# Reshaping a nanobody against an archaeal SCP2 domain protein

The target is an SCP2 domain-containing protein from Archaea, and its sequence here may cover only one domain. The site spans several strands, where hydrophobic side chains mix with glutamates, and the neighbouring loops. All structures are computed, and calculation rather than experiment decides whether a swap strengthens, weakens or maintains binding.

Target: MNLKNFLITLMSISLSEKSKKYVEKNKISKLFIDIKFFEETCTQIYEPFISIITNNDLKNWEKNEKVSMKNLTLYISDSFLKIFGKLDEYQLEIGGFLKKILILTNVEPIIKNICKTN

Starting nanobody: QVQLVESGGGLVQAEGSLRLSCLVSGDDADVYYLGWYRQAPGKQREFVARISSYDRTTYADSVRGRFTISKDNSKKTLYLQMGSLQPEDTAVYYCRLKSDGSYWGQGTQVTVSS

The predicted pose of the binder on its target:
Amino acid sequence: MNLKNFLITLMSISLSEKSKKYVEKNKISKLFIDIKFFEETCTQIYEPFISIITNNDLKNWEKNEKVSMKNLTLYISDSFLKIFGKLDEYQLEIGGFLKKILILTNVEPIIKNICKTN
Amino acid sequence: QVQLVESGGGLVQAEGSLRLSCLVSGDDADVYYLGWYRQAPGKQREFVARISSYDRTTYADSVRGRFTISKDNSKKTLYLQMGSLQPEDTAVYYCRLKSDGSYWGQGTQVTVSS
């Protein structure tokens, strides 16, 4: 079975007006879609996270699943795929608090209760 | 380099309301979420509410429907609107900013009398 054709046909990128301007202003061409893991007392949190790839050495990313549009490529971490699966669309928006950041609007964090035993 | 200062705590009658504020100062590149926690005497600090940089909110079951977390990015301020307060809500309330590490405020006392 050949899975590469499957990947090509299932994913797209959607940018809000604000995220499009942010990407253009900062000359962003490559993004890494990953997760952040947090653990508190009885709670595990898997939070989607986007970082900017500024290094042009594509060898670090060649094995990652990727989604492209004309001026932007997303590289998807194995951890993200394991936790959230493949998305039909990656919807980007501007969020943050102190500084603006790119966020995924079509993904919910996963919160697990690890103290519940029954 | 990040500092958090809570305000708005005080003494309130049961069924009353309070609004807590947390002013964030300093420079932090990636804020993953902001949250409120509380610690009653003799108990462990417990989660109350959080809001992510994605504006997604999560509440402890004990406060869901009574408390509302929000933020104002332009004022660099996190809020907790507390309604229908009960004596068991009495605690020191702490603001938290989660980045690569964690920053905590010094806390503000909320006391609910019956």

Numbering runs sequentially along each chain, not by an antibody scheme. Swaps are always in the binder, and each design builds on the best so far, called the parent.

## Design 1

What happens on changing arginine 50 to methionine, arginine 56 to glutamate and threonine 58 to isoleucine? In the CDR2 loop, Arg50 and Arg56 form salt bridges with target Glu47 and Glu108, respectively, while Thr58 touches target Ile111.

Result: Predicted binding is improved, and this becomes the parent. Ile58 lies against target Glu40, Thr43 and Ile45, and Glu56 against target Ile45, Pro109 and Ile111. Met50 finds no stable partner. Better packing may outweigh the lost salt bridges.

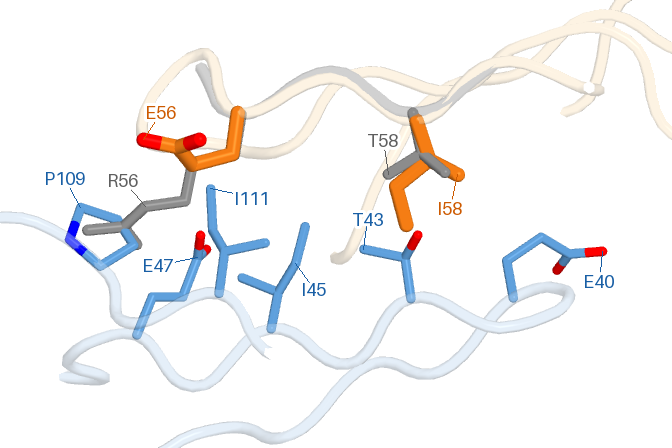
Arginine 56 to glutamate and threonine 58 to isoleucine, overlaid on the new pose near target Ile45 and Ile111, with old side chains gray, new ones orange and target residues blue. In every panel, a dashed line is a polar contact in that particular model; the discussion ignores those that don't recur across predictions.

## Design 2

How does CDR1 take aspartate 28 to tyrosine and leucine 34 to phenylalanine? Asp28 grazes target Leu98 and Lys99, and Leu34 rests on target Phe97.

Result: The design comes out behind in the prediction. Both rings reach target Leu98, but binder Val24 and Val31 lose target Phe97, and a salt bridge to target Lys99 breaks. The extra bulk may displace useful neighbours.

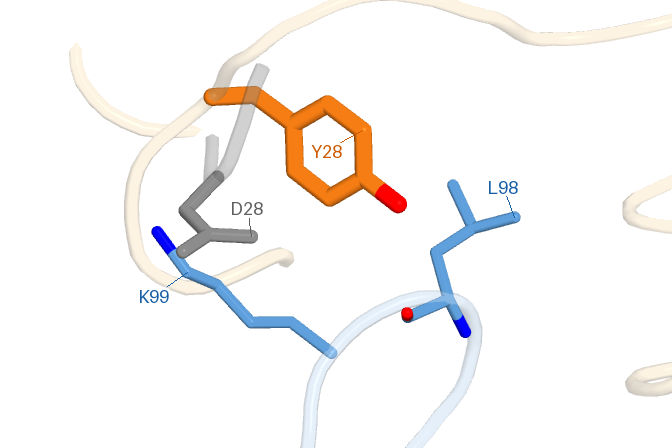
Aspartate 28 to tyrosine, beside target Leu98 and Lys99.

## Design 3

What about tyrosine 33 to phenylalanine, serine 53 to asparagine and leucine 97 to tyrosine? Tyr33 contacts target Phe38, Ser53 brushes target Glu47 and Ile101, and CDR3's Leu97 meets target Leu98.

Result: Predicted binding is essentially unchanged, so the parent stays. All three replacements keep much the same partners.

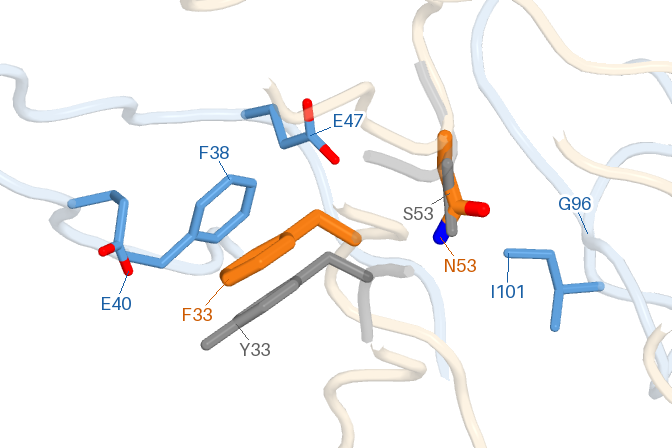
Tyrosine 33 to phenylalanine and serine 53 to asparagine, near target Phe38 and Glu47.

## Design 4

What follows from serine 53 to aspartate, tyrosine 54 to glutamate and isoleucine 58 to threonine? Tyr54 touches target Glu47, Pro48, Ile103 and Pro109 and hydrogen-bonds to the backbone of target Leu104. Ser53 also borders target Glu47, and Ile58 covers target Ile45.

Result: The modelled interface deteriorates sharply, leaving no reliable pose. Lost packing and repulsion from target Glu47 are plausible causes.

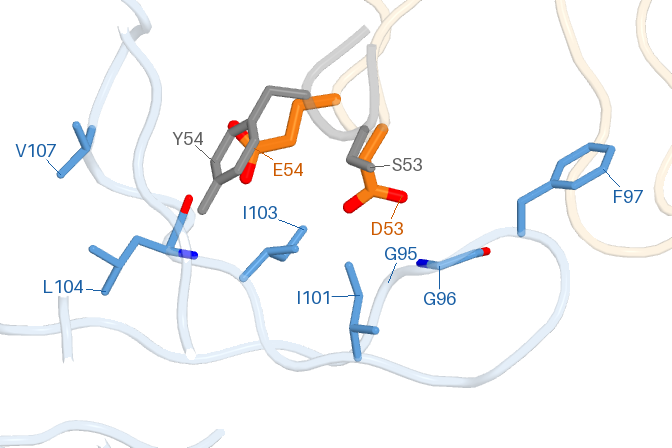
Tyrosine 54 to glutamate and serine 53 to aspartate, on the parent's pose near target Ile101 and Ile103.

## Design 5

How do serine 52 to tryptophan, isoleucine 58 to aspartate and leucine 97 to phenylalanine fare? Ser52 hydrogen-bonds to target Glu47, Ile58 meets target Glu40 and Ile45, and Leu97 touches target Leu98.

Result: Predicted binding is greatly reduced, and the binder cannot be placed with confidence. Tryptophan may not fit, and aspartate would face the like charge of target Glu40.

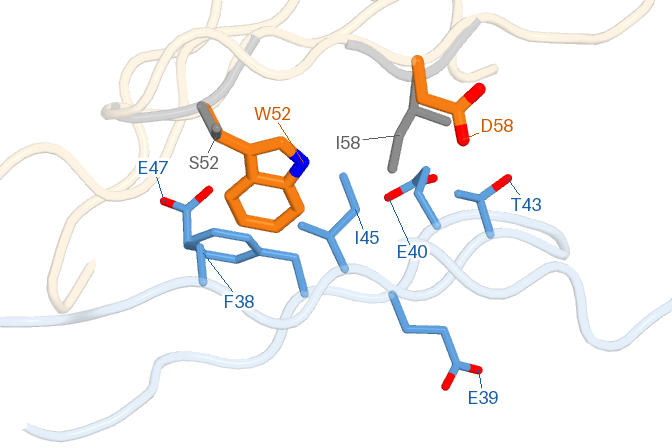
Serine 52 to tryptophan and isoleucine 58 to aspartate, on the parent's pose near target Glu40 and Glu47.

## Design 6

What if the swaps are serine 52 to tyrosine and tyrosine 54 to asparagine? Both original residues contact target Glu47.

Result: This falls far behind in the prediction, without a dependable pose. Crowding at 52 and lost packing at 54 could each contribute.

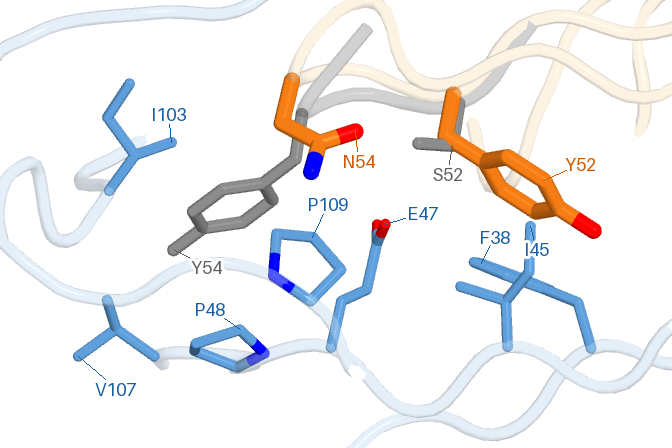
Serine 52 to tyrosine and tyrosine 54 to asparagine, on the parent's pose near target Glu47 and Pro48.

## Design 7

What comes of tyrosine 32 to isoleucine with tyrosine 54 to isoleucine? Tyr32 leans on target Lys36, and Tyr54 bonds to the backbone of target Leu104.

Result: The pair is expected to reduce affinity. Ile32 adds target Phe38, but Ile54 gives up target Pro48 and the hydrogen bond, which may cost more.

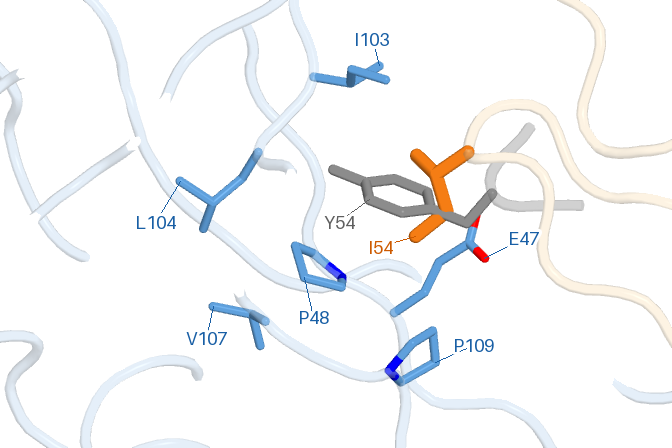
Tyrosine 54 to isoleucine, among target Pro48, Ile103 and Leu104.

## Design 8

How does CDR1 respond to alanine 29 to valine, aspartate 30 to asparagine and tyrosine 32 to arginine? Ala29 skims target Lys99, Asp30 forms a salt bridge with it, and Tyr32 contacts target Lys36.

Result: The modelled interface deteriorates. Val29 gains a backbone hydrogen bond to target Lys99, but neutral Asn30 loses the bridge. Arg32 hardly reaches target Lys36, perhaps because both are positive.

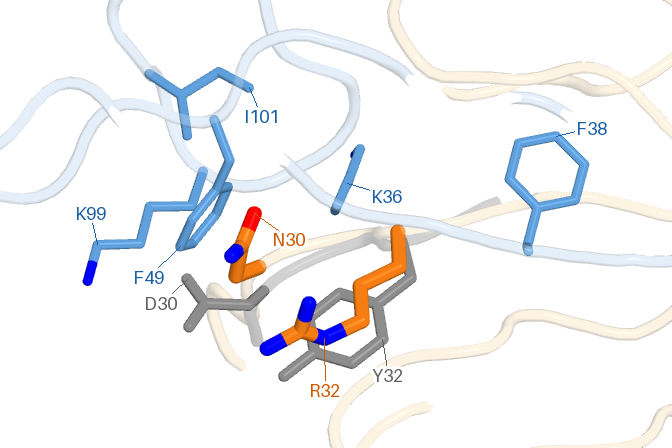
Tyrosine 32 to arginine and aspartate 30 to asparagine, near target Lys36 and Lys99.

## Design 9

What about isoleucine 58 to tyrosine and leucine 97 to phenylalanine? Ile58 sits on target Glu40, Thr43 and Ile45, and Leu97 on target Leu98.

Result: Predicted binding is strongly reduced. Phe97 keeps its partner, while Tyr58 leaves its patch for target Ile111, making it the likelier cause.

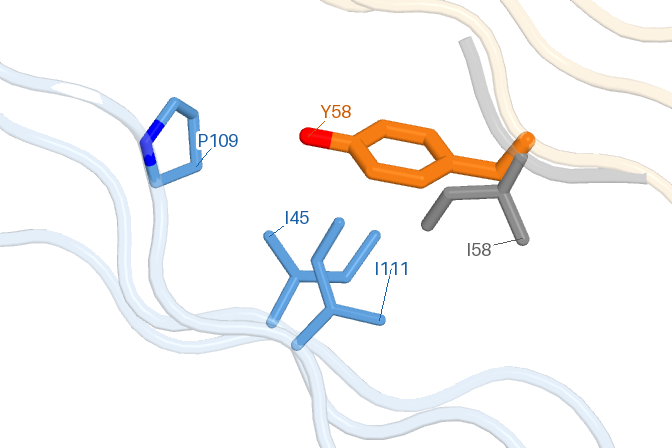
Isoleucine 58 to tyrosine, overlaid on the new pose near target Ile45 and Ile111.

## Design 10

Where do aspartate 27 to asparagine, tyrosine 33 to isoleucine and tyrosine 54 to phenylalanine lead? Asp27 grazes target Leu98, Tyr33 touches target Phe38, and Tyr54 hydrogen-bonds to target Leu104.

Result: The design lands far behind in the prediction. Asn27 and Ile33 keep those contacts. Phe54 still packs but has no hydroxyl for the bond, and binder Ser52 loses its bond to target Glu47. Both losses may matter.

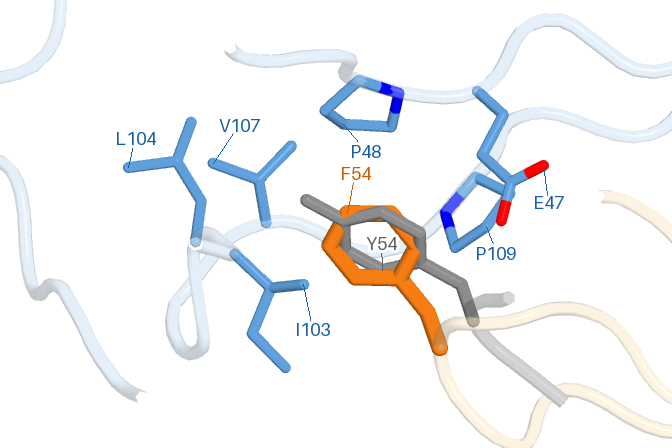
Tyrosine 54 to phenylalanine, beside target Pro48 and Leu104.

## Design 11

What do aspartate 30 to tryptophan and serine 102 to aspartate do? Asp30 pairs with target Lys99, while CDR3's Ser102 has no lasting contact.

Result: The swaps are expected to enhance affinity and are carried forward. Trp30 spreads across target Phe49, Ile50, Ser51, Ile52, Lys99 and Ile101. Asp102 remains unengaged, so the ring's broad packing probably explains the gain.

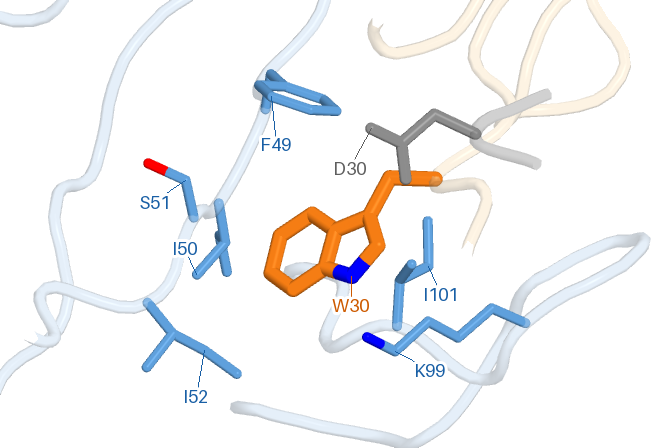
Aspartate 30 to tryptophan, near target Phe49, Lys99 and Ile101.

## Design 12

How do tyrosine 33 to arginine, tyrosine 54 to histidine and isoleucine 58 to tyrosine fare? Tyr33 now hydrogen-bonds to target Glu40 and Tyr54 to target Leu104, while Ile58 covers target Ile45.

Result: The modelled interface deteriorates badly, and the pose moves. Arg33 pairs with target Glu47 and His54 keeps the backbone bond, but Tyr58 again turns to target Ile111. Lost contacts around target Glu40 may be responsible.

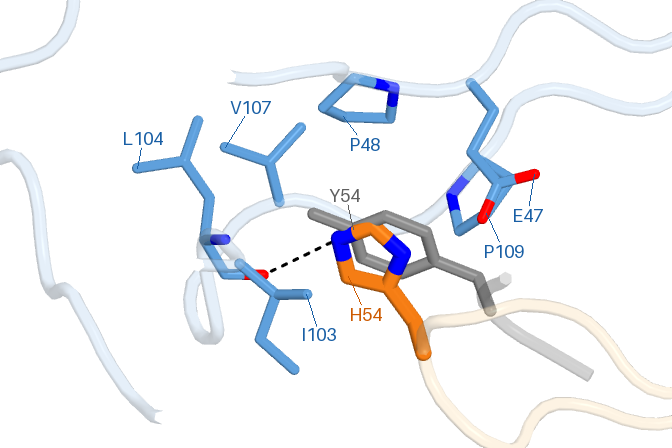
Tyrosine 54 to histidine, beside target Glu47 and Leu104.

## Design 13

What follows from tryptophan 30 to aspartate, valine 31 to proline and aspartate 55 to glycine? Trp30 covers the patch around target Phe49, Val31 touches target Phe97 and Leu98, and Asp55 has no regular partner.

Result: This comes out ahead in the prediction and becomes the parent. Asp30 now hydrogen-bonds to the backbone of target Phe97, Leu98 and Lys99, and binder Asp27 pairs with that lysine. Pro31, resting on target Phe97, may stiffen CDR1 so that aspartate can make bonds it previously lacked.

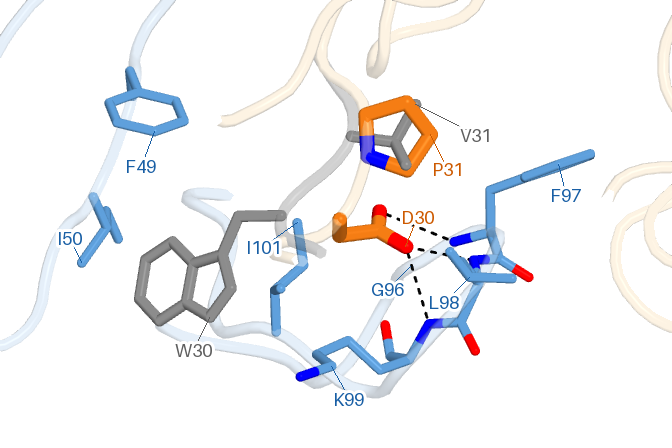
Tryptophan 30 to aspartate and valine 31 to proline, near target Phe97, Leu98 and Lys99.

## Design 14

What happens with aspartate 27 to glutamate and aspartate 30 to arginine? Both aspartates engage the target loop carrying Lys99.

Result: Predicted binding is reduced. Glu27 loses the salt bridge, and Arg30 trades aspartate's backbone bonds for a bond to target Lys100. This loop conformation seems to suit a short hydrogen-bond acceptor.

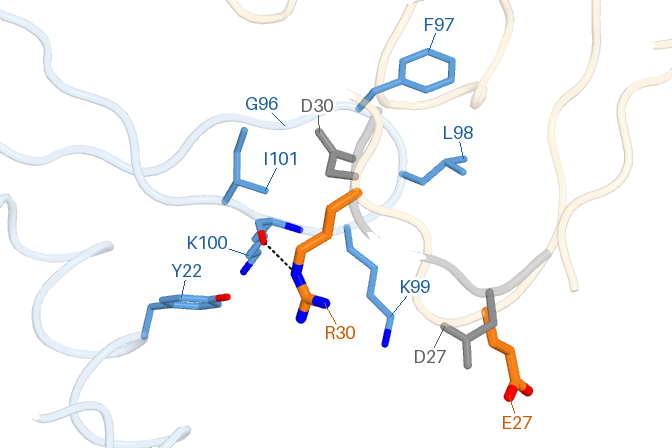
Aspartate 27 to glutamate and aspartate 30 to arginine, near target Lys99 and Lys100.

## Design 15

What about tyrosine 33 to glycine, serine 52 to valine and serine 53 to arginine? Tyr33 holds target Phe38 and Glu40, and both serines hydrogen-bond to target Glu47.

Result: The combination is expected to reduce affinity. Val52 adds target Ile45, and Arg53 reaches target Phe49 and Ile101. That apparently cannot repay the loss of Tyr33's contacts and Ser52's bond.

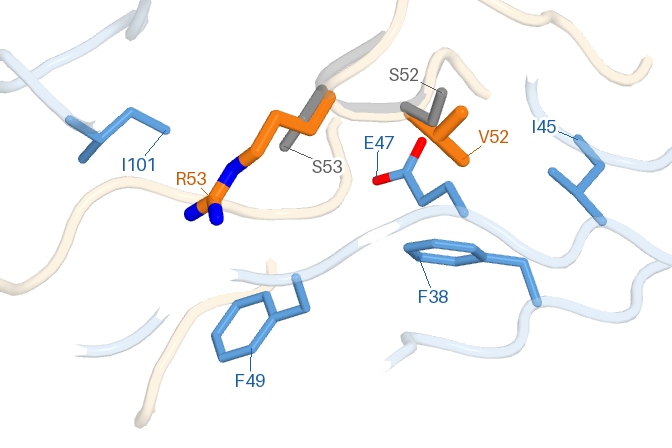
Serine 52 to valine and serine 53 to arginine, near target Glu47 and Phe49.

## Design 16

How does CDR2 take methionine 50 to lysine, tyrosine 54 to arginine and isoleucine 58 to tyrosine? Met50 now touches target Phe38, Tyr54 target Pro48 and Leu104, and Ile58 target Glu40, Thr43 and Ile45.

Result: Predicted binding drops steeply. Lys50 gains a salt bridge to target Glu40, but Arg54 moves toward target Thr105, Tyr58 shifts toward target Ile111, and binder Asp30 loses target Phe97. The disturbance appears to spread into CDR1.

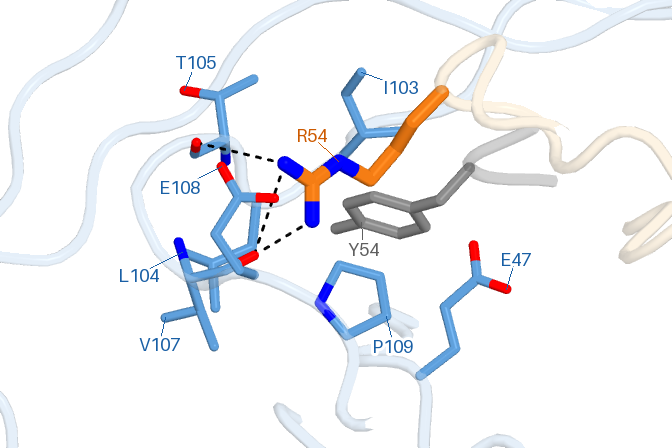
Tyrosine 54 to arginine, near target Ile103, Thr105 and Val107.

## Design 17

What comes of glycine 26 to aspartate and tyrosine 59 to aspartate? The originals only brush target Leu98 and Thr41, respectively.

Result: The design is roughly level in the prediction, and the parent stays. Neither aspartate makes a substantial contact, consistent with peripheral positions.

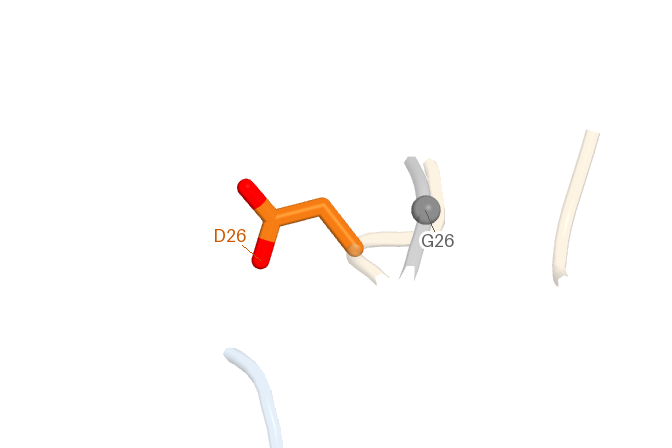
Glycine 26 to aspartate, with no target residue near enough to draw.

## What this target wants

Design 13 is the best overall, with predicted binding far ahead of the start. It carries Pro31, Met50, Gly55, Glu56, Ile58 and Asp102, with position 30 back at aspartate.

Final nanobody: QVQLVESGGGLVQAEGSLRLSCLVSGDDADPYYLGWYRQAPGKQREFVAMISSYGETIYADSVRGRFTISKDNSKKTLYLQMGSLQPEDTAVYYCRLKSDGDYWGQGTQVTVSS

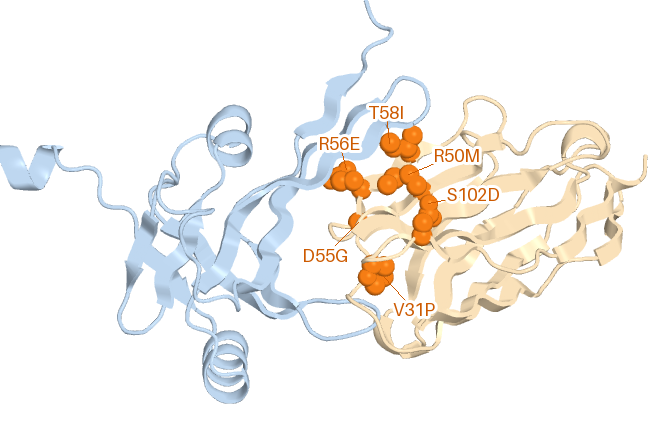
The final complex, with the target pale blue, the binder pale orange and side chains that differ from the start as orange spheres.

No swap is tested alone, so preferences at single positions are inferences. In the binder's CDR1, the predictions favor Asp30 beside Pro31 to grip the target loop's backbone, although tryptophan at 30 offers another route through packing. Binder Val24 and Leu34 give compact hydrophobic contact with target Phe97, and aromatic rings at 32 and 33 cover target Lys36 and Phe38.

In CDR2, they favor a small hydrogen-bonding serine at 52, a tyrosine at 54 for both packing and backbone bonding, and a branched hydrophobic isoleucine at 58 against target Ile45. They disfavor designs that replace Tyr54, put large rings at 52 or 58, or place acids at 53, 54 or 58, close to the target's glutamates.